# Tuning a minibinder against a molybdopterin oxidoreductase

One threonine, the first of three in a row on a target strand, meets the starting binder in two ways: through a backbone hydrogen bond and by resting against a helix. The target is a molybdopterin oxidoreductase from the Terrabacteria group, possibly a single domain of it. All structures and binding outcomes here are computational estimates, and none has been measured.

Target sequence: MEKMLVCIQCPQGCKLTVSHSGEGVSVTGNKCPRGASYAQQELINPCRTLTTTVRTAFVDFPLLPVRTLGEIPLKSVFGAMGEISRLVVKKRLRPGDVVLEKLYNTDVALIATDDMTMGEKYAKGSEDYGRDGILS

Starting 66-residue minibinder: MRMREEDFTPEALERRFGKEGARAFLKALEEALERGANFGFNIEQGLFDPPPPAMVEAVRRWRRRR

A model of the two together, with the target as the first chain:
């Protein structure tokens, strides 16, 4: 696996190439030891935005798209998935609304990315849109 | 429980999650793809990092039908 980074440890802004082969971590492009250390930490503790769905209490909206507001450590992702899998959203949320302020063992929030209050379909329960064909 | 390429057709997703659940899945995947790299996508017992081409195609098929 190979990753390109820009070092933020000094004004030089070295372009780092960080690679992992089966035996270890290799860093090139750094002009000082700090660049190498920075790149190694990125490989040791990779982080990710987690995108998923959460269950809701609404028959007409059974799953709600959500994502982390920021990144969480990759090592925390499966624990976070466990917590999310046990949630049931019981309020109609809008994009950006907070589902959890602190996801699992992180300081990162989980937010809604879809609108459960959108328009005529969910607010009016207009499952028979074919009959009237008009949304108010 | 591991998903394969054929599990990402709109029909397969609807069987697994129901119509509205499939919509939520595809919407979440669409959001992840639009935000670019560096994301994990969770669907039940699997993490996709990065999403495979089959997921990208599922979103494209879904967009053509809605």
């Amino acid at each position: 696996m190979e990753k390109m980074l820009v070092c933020i440890q000094c004004p030089q802004g070295c372009k780092l190439t960080v690679s992992h082969s089966g035996e270890g971590v290799s860093v090139t492009g750094n002009k000082c030891p700090r660049g190498a250390s920075y790149a190694q930490q990125e490989l040791i503790n990779p982080c990710r935005t987690l995108t998923t769905t959460v269950r809701t209490a609404f028959v007409d909206f059974p799953l709600l798209p959500v994502r982390t507001l920021g990144e969480i450590p990759l090592k925390s992702v499966f624990g976070a998935m466990g917590e999310i899998s046990r949630l049931v959203v019981k309020k109609r949320l809008r994009p950006g609304d907070v589902v959890l302020e602190k996801l699992y063992n992180t300081d990162v929030a989980l937010i809604a990315t879809d609108d459960m209050t959108m328009g005529e379909k969910y607010a009016k329960g207009s499952e028979d849109y074919g009959r009237d064909g008009i949304l108010s | 429980m591991r998903m394969r390429e054929e599990d990402f057709t709109p029909e397969a997703l609807e069987r697994r999650f129901g119509k509205e659940g499939a919509r939520a899945f595809l919407k979440a995947l669409e959001e992840a793809l639009e935000r670019g790299a560096n994301f994990g996508f969770n669907i039940e017992q699997g993490l996709f990092d990065p999403p495979p081409p089959a997921m990208v195609e599922a979103v494209r098929r879904w967009r053509r039908r809605r």

That threonine is Thr51. The binder's first strand pairs with the target around it, while its second helix lies across target Pro62, Leu63 and Pro65. Each mutant is made from the incumbent, the best design so far, and compared with it. Changes are always to the binder.

## Mutant 1

The changes are alanine 28 to leucine, where the second helix meets target Pro65, and asparagine 42 to serine, where the first strand's backbone hydrogen-bonds to target Thr52.

The pair is predicted to diminish binding and is dropped. No reliable pose emerges, though leucine may be too bulky beside the proline.

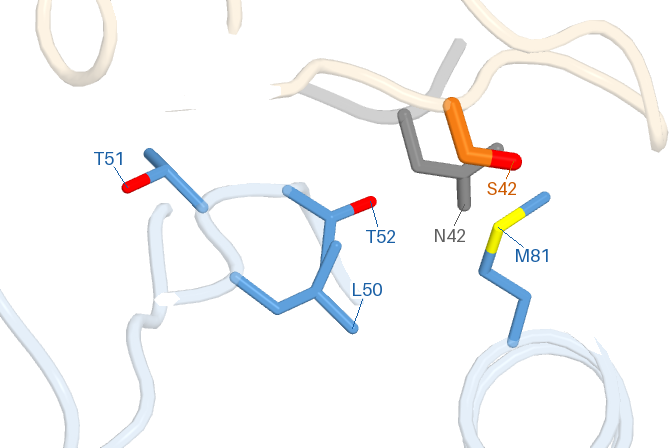
Asparagine 42 to serine near target Thr52 and Met81, with the old side chain gray, the new one orange and target residues blue. Only one of the repeated predictions is pictured each time, with dashes for its possible hydrogen bonds; only those that persist from model to model count as bonds in the text.

## Mutant 2

In the first strand, phenylalanine 39 and asparagine 42 both change to leucine. The former has no consistent target contact, and the latter bonds to target Thr52.

Predicted binding diminishes, so the starting design stays. The complex is too uncertain for its contacts to explain why.

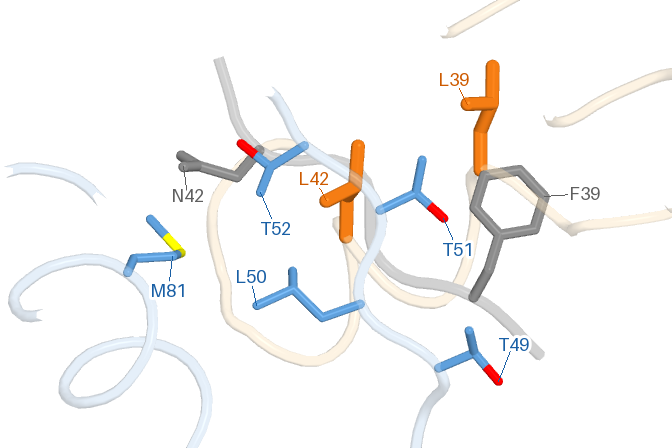
Phenylalanine 39 and asparagine 42 to leucine, near target Thr49, Thr52 and Met81.

## Mutant 3

Asparagine 38 to proline alters a loop residue that touches target Arg48 and pairs with the backbone of Thr49. Asparagine 42 to glutamate accompanies it, beside target Thr52.

This mutant is predicted to diminish binding and is discarded. Its placement is unclear, but proline lacks an amide hydrogen and restricts the backbone, which could disturb strand pairing.

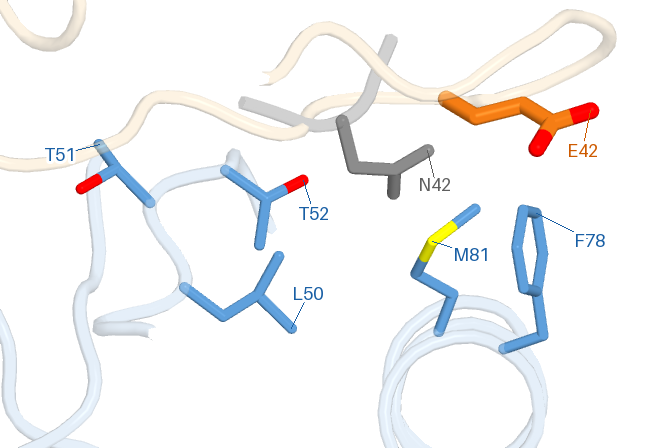
Asparagine 42 to glutamate, near target Thr52, Phe78 and Met81.

## Mutant 4

Alanine 28 to leucine returns at target Pro65, now with glutamate 44 to methionine, at a loop position without a regular target partner.

Diminished binding is again predicted, with no dependable pose, and neither change is kept. Both mutants carrying Leu28 lose ground, suggesting limited room, although neither isolates it.

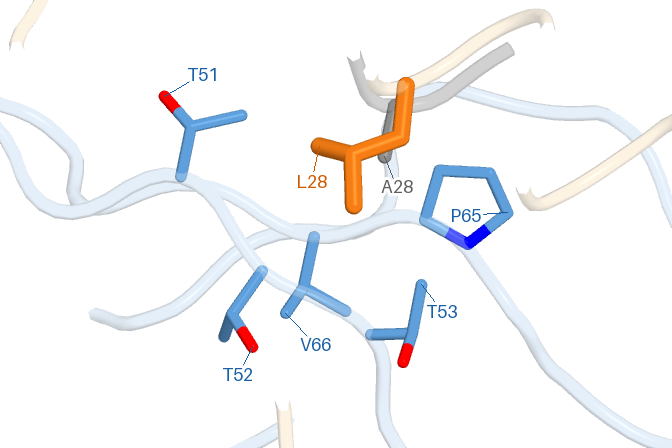
Alanine 28 to leucine, near target Thr53 and Pro65.

## Mutant 5

Alanine 32 to asparagine and glycine 40 to glutamine both concern target Thr51. The helical alanine rests against it, and the strand glycine pairs with its backbone.

Together they are predicted to diminish binding, and the incumbent stands. No trustworthy pose results; larger side chains may crowd this meeting of helix and strands.

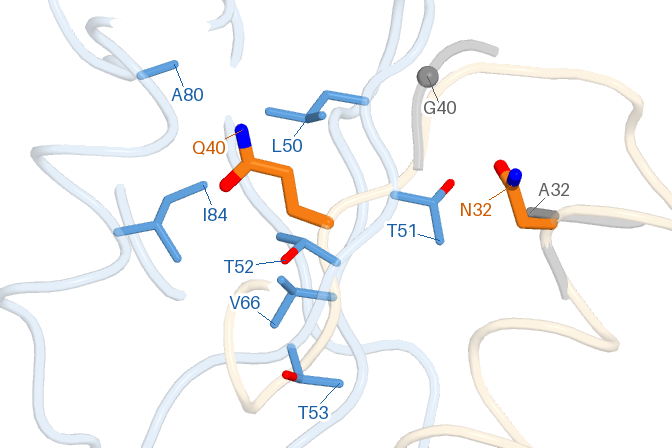
Alanine 32 to asparagine and glycine 40 to glutamine, near target Leu50, Thr51 and Thr52.

## Mutant 6

The second helix changes alanine 24 to serine and phenylalanine 25 to isoleucine. The alanine lies against target Leu63 and Pro65, while the phenylalanine only grazes Thr53.

The pair is predicted to boost binding greatly and becomes the incumbent. Ser24 keeps alanine's contacts and adds a hydrogen bond to the backbone of target Leu63. Ile25 also settles against that leucine, though binder Lys27 leaves target Pro65. A small hydroxyl beside a branched hydrophobic group probably suits both the polar backbone and the greasy side chain of Leu63.

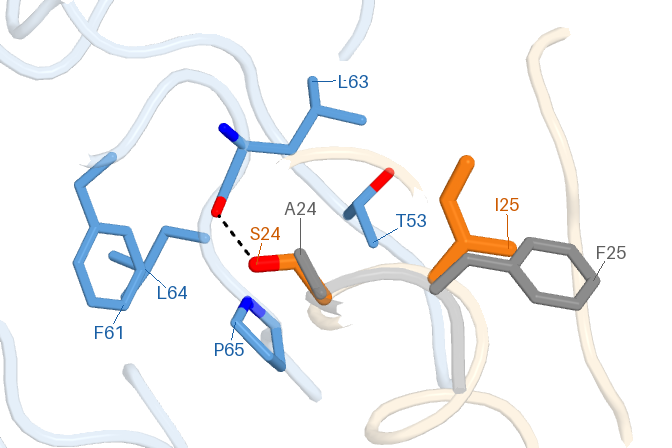
Alanine 24 to serine and phenylalanine 25 to isoleucine, near target Leu63 and Pro65.

## Mutant 7

Lysine 19 to asparagine affects a helix position with no lasting target contact. Alanine 37 to leucine affects a loop residue touching target Thr49.

Predicted binding is essentially unchanged, so neither is retained. Asn19 stays uninvolved and Leu37 meets the same threonine, suggesting that bulk adds little here.

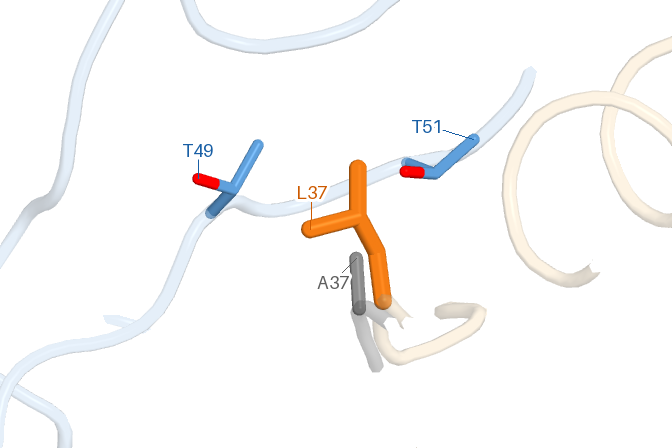
Alanine 37 to leucine, near target Thr49 and Thr51.

## Mutant 8

Next come arginine 23 to leucine and isoleucine 43 to threonine. The helical arginine forms a salt bridge with target Asp114, while the strand isoleucine has no stable partner.

Binding is predicted to hold about level, and the incumbent remains. Neither new residue engages the target. The bridge may be dispensable, or offset by new contacts elsewhere with target Arg48 and Ser85.

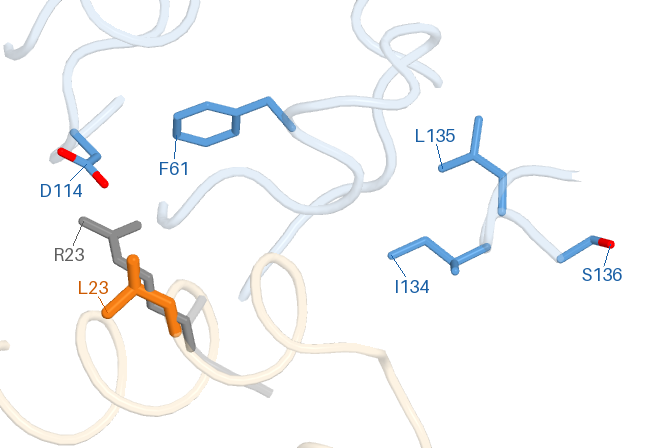
Arginine 23 to leucine, near target Phe61 and Asp114.

## Mutant 9

Glutamate 31 to lysine reverses a helix charge that, in the incumbent, pairs with target Arg67. Asparagine 42 to aspartate alters a residue now only brushing target Thr52, Met81 and Ser85.

A boost in binding is predicted, and both changes carry forward. Lys31 lies against target Thr113 and hydrogen-bonds to its backbone, while Asp42 just skims Met81. The new bond may outweigh the lost salt bridge, but the two changes cannot be separated.

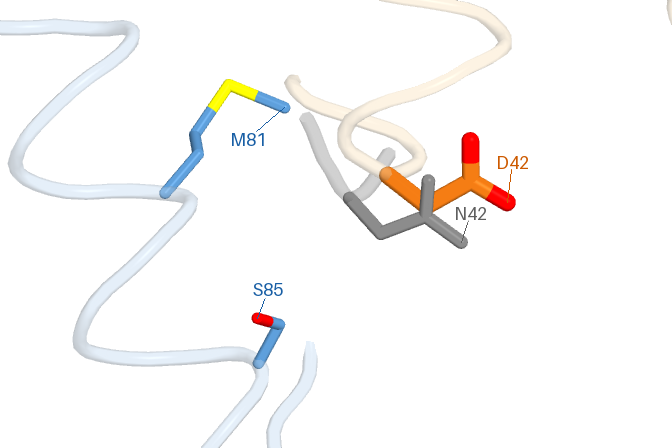
Asparagine 42 to aspartate, near target Met81 and Ser85.

## Mutant 10

Alanine 37 to aspartate joins phenylalanine 39 to methionine. At this stage the alanine lightly touches target Thr49 and Thr51, and the phenylalanine leans on Thr52.

This combination is predicted to boost binding substantially, making a new incumbent. Both new residues contact target Thr49. Binder Asn38 and Gly40 now pair backbone to backbone with that threonine, and Asn38 trades its bonds to target Thr51 for one to the backbone of Cys47. A polar loop residue and a flexible methionine may let the strands align more favorably.

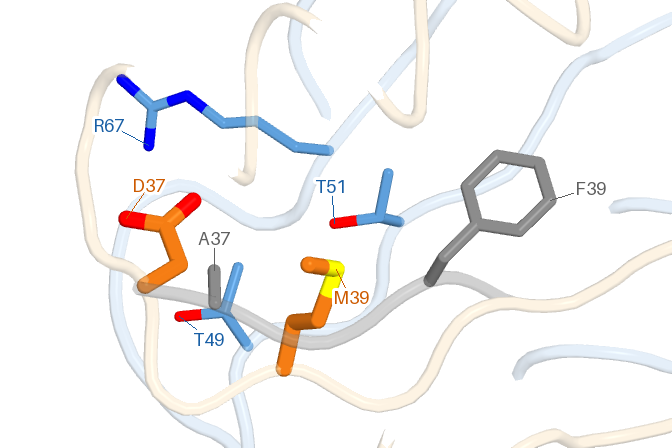
Alanine 37 to aspartate and phenylalanine 39 to methionine, near target Thr49, Thr51 and Arg67.

## Mutant 11

Aspartate 37 to alanine reverts the residue against target Thr49. Arginine 61 to glutamate changes a third-helix position without a persistent target contact.

Predicted binding diminishes sharply, and the mutant is set aside. Neither replacement holds a target contact, and binder Asn38 loses its bond to target Cys47. Asp37 may help position the loop, though the charge reversal could also matter.

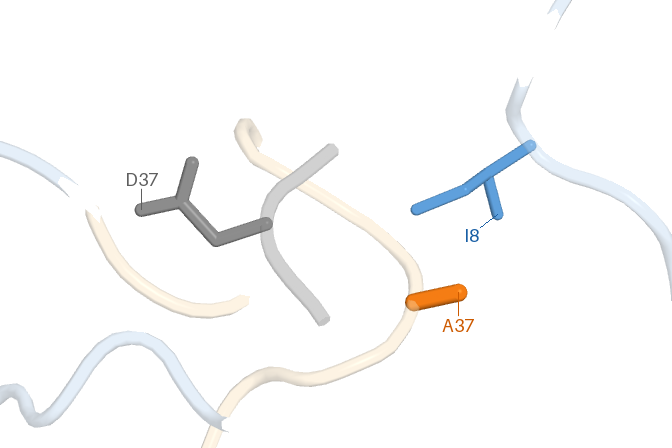
Aspartate 37 to alanine, with target Ile8.

## Mutant 12

Glutamate 20 to arginine and alanine 32 to lysine add positive charge to the second helix, where it touches target Pro62 and Thr51 respectively.

They are predicted to diminish binding greatly and are not kept. Both contacts persist and Arg20 also reaches target Asp60, but the bond to target Cys47 disappears. A long lysine in place of alanine may displace the neighboring binder loop.

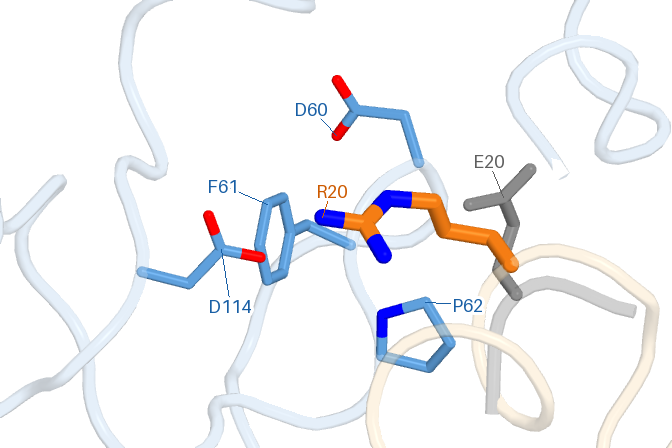
Glutamate 20 to arginine, near target Asp60 and Pro62.

## Mutant 13

The first strand changes methionine 39 to asparagine and phenylalanine 41 to threonine. The old side chains cover target Thr49 and Thr51 respectively.

The prediction is severely diminished binding, with no credible pose, so the incumbent stays. Shorter polar side chains probably cover the threonines' methyl groups less well, or support the binder's fold poorly.

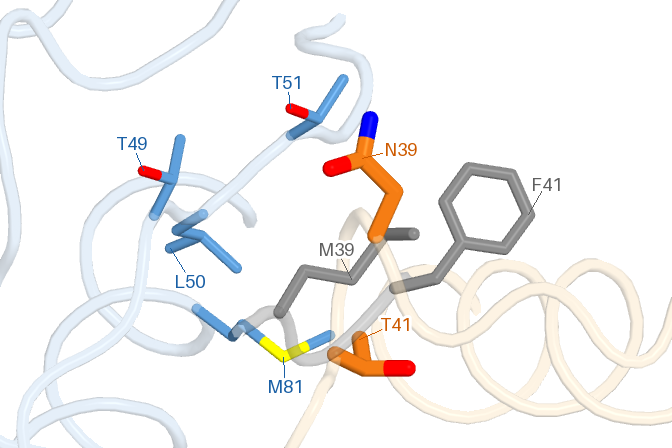
Methionine 39 to asparagine and phenylalanine 41 to threonine, near target Thr49 and Thr51.

## Mutant 14

Serine 24 to alanine reverts the residue bonded to target Leu63. Glutamine 45 to leucine changes a loop residue resting on target Ser85.

This pair is predicted to diminish binding markedly and is rejected. Ala24 keeps its packing without the hydrogen bond, Leu45 loses touch with the target, and binder Asp42 loses contacts with target Thr52. That fits a role for the serine hydroxyl without proving it.

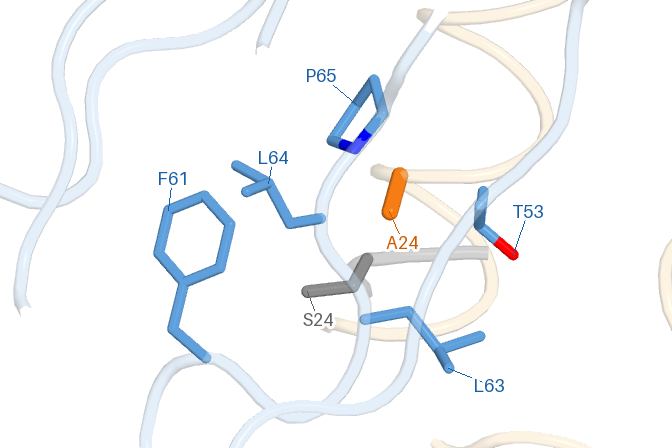
Serine 24 to alanine, near target Leu63 and Pro65.

## Mutant 15

Phenylalanine 17 to tyrosine modifies a first-helix residue grazing target Leu63, and glutamate 20 to histidine modifies one against Pro62.

Predicted binding hardly moves, leaving the incumbent in place. Tyr17 meets target Leu63 more fully and His20 retains Pro62, but binder Leu47 loses target Phe78. Gain and loss may cancel.

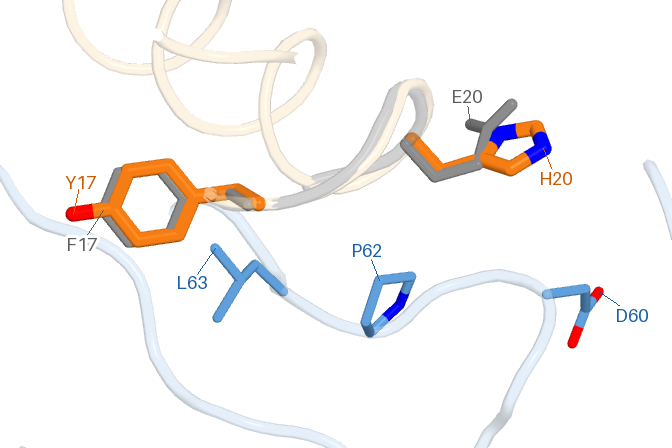
Phenylalanine 17 to tyrosine and glutamate 20 to histidine, near target Pro62 and Leu63.

## Mutant 16

Glutamate 20 to alanine, at target Pro62, comes with aspartate 49 to asparagine, at a loop position forming a salt bridge with target Arg48.

Binding is predicted to diminish steeply, so both are dropped. Ala20 still touches the proline, but Asn49 disengages, and contacts with target Cys47 and Thr49 are lost. The salt bridge plausibly anchors this end of the paired strands.

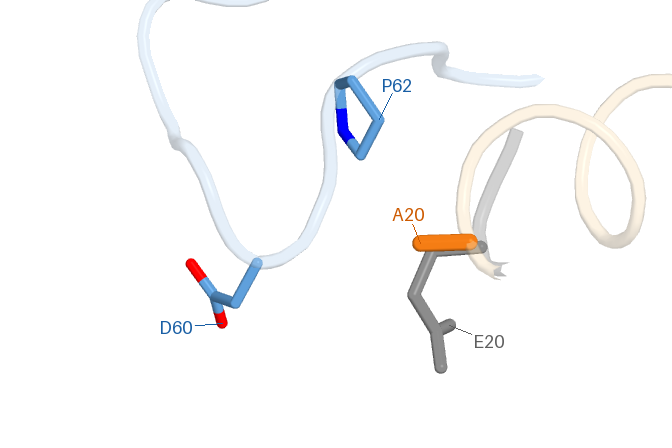
Glutamate 20 to alanine, near target Asp60 and Pro62.

## Mutant 17

Arginine 35 to glutamate changes a helix residue lying against the like-charged target Arg67. Aspartate 37 to threonine changes the loop at target Thr49.

The mutant is predicted to diminish binding and is not adopted. Glu35 forms a salt bridge with target Arg67, but Thr37 merely brushes target Ile8. Binder Asn38 and Phe41 lose their contacts with target Cys47 and Thr51 respectively. Disturbing the loop and strand apparently costs more than the charge pairing returns.

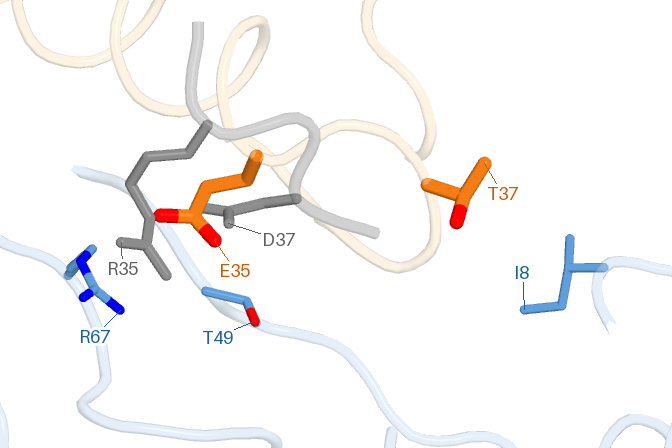
Arginine 35 to glutamate and aspartate 37 to threonine, near target Ile8, Thr49 and Arg67.

## What the target asks of a binder

The best design is mutant 10, predicted to bind far better than the start, with a confidently modelled interface. It carries Ser24, Ile25, Lys31, Asp37, Met39 and Asp42.

Final sequence: MRMREEDFTPEALERRFGKEGARSILKALEKALERGDNMGFDIEQGLFDPPPPAMVEAVRRWRRRR

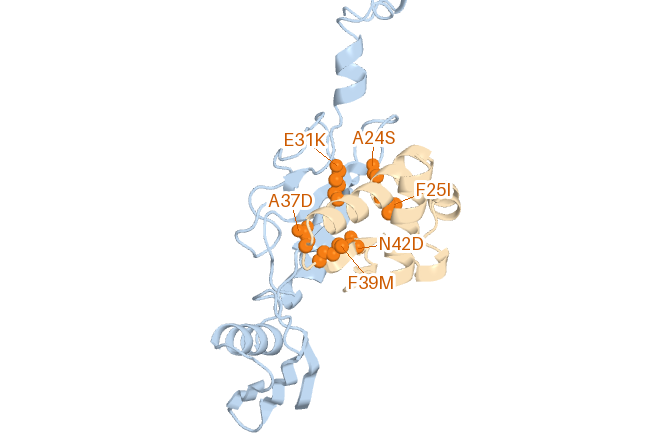
The final complex, with the target pale blue, the binder pale orange and side chains differing from the start as orange spheres.

The predictions favor backbone pairing along target Thr49 to Thr52, supplied by binder Asn38, Gly40 and Asp42. Around it they favor aspartate at 37, substantial hydrophobic side chains at 39 and 41, and a loop that lets Asn38 reach target Cys47. An acidic residue at binder position 49 complements target Arg48, while hydrophobic Leu47 covers target Val77, Phe78 and Met81.

On the binder's second helix, the predictions favor a small hydrogen-bond donor at 24 and a branched hydrophobic residue at 25, both facing target Leu63, with alanines at 28 and 32. Lys31 arrives with a predicted gain but has no listed partner in the final interface, so its role is uncertain.

The predictions discourage bulk at binder positions 28, 32 and 40, proline at 38, short polar residues at 39 and 41, and loss of the aspartates at 37 and 49. Because every change comes paired with another, these single-position preferences remain inferences.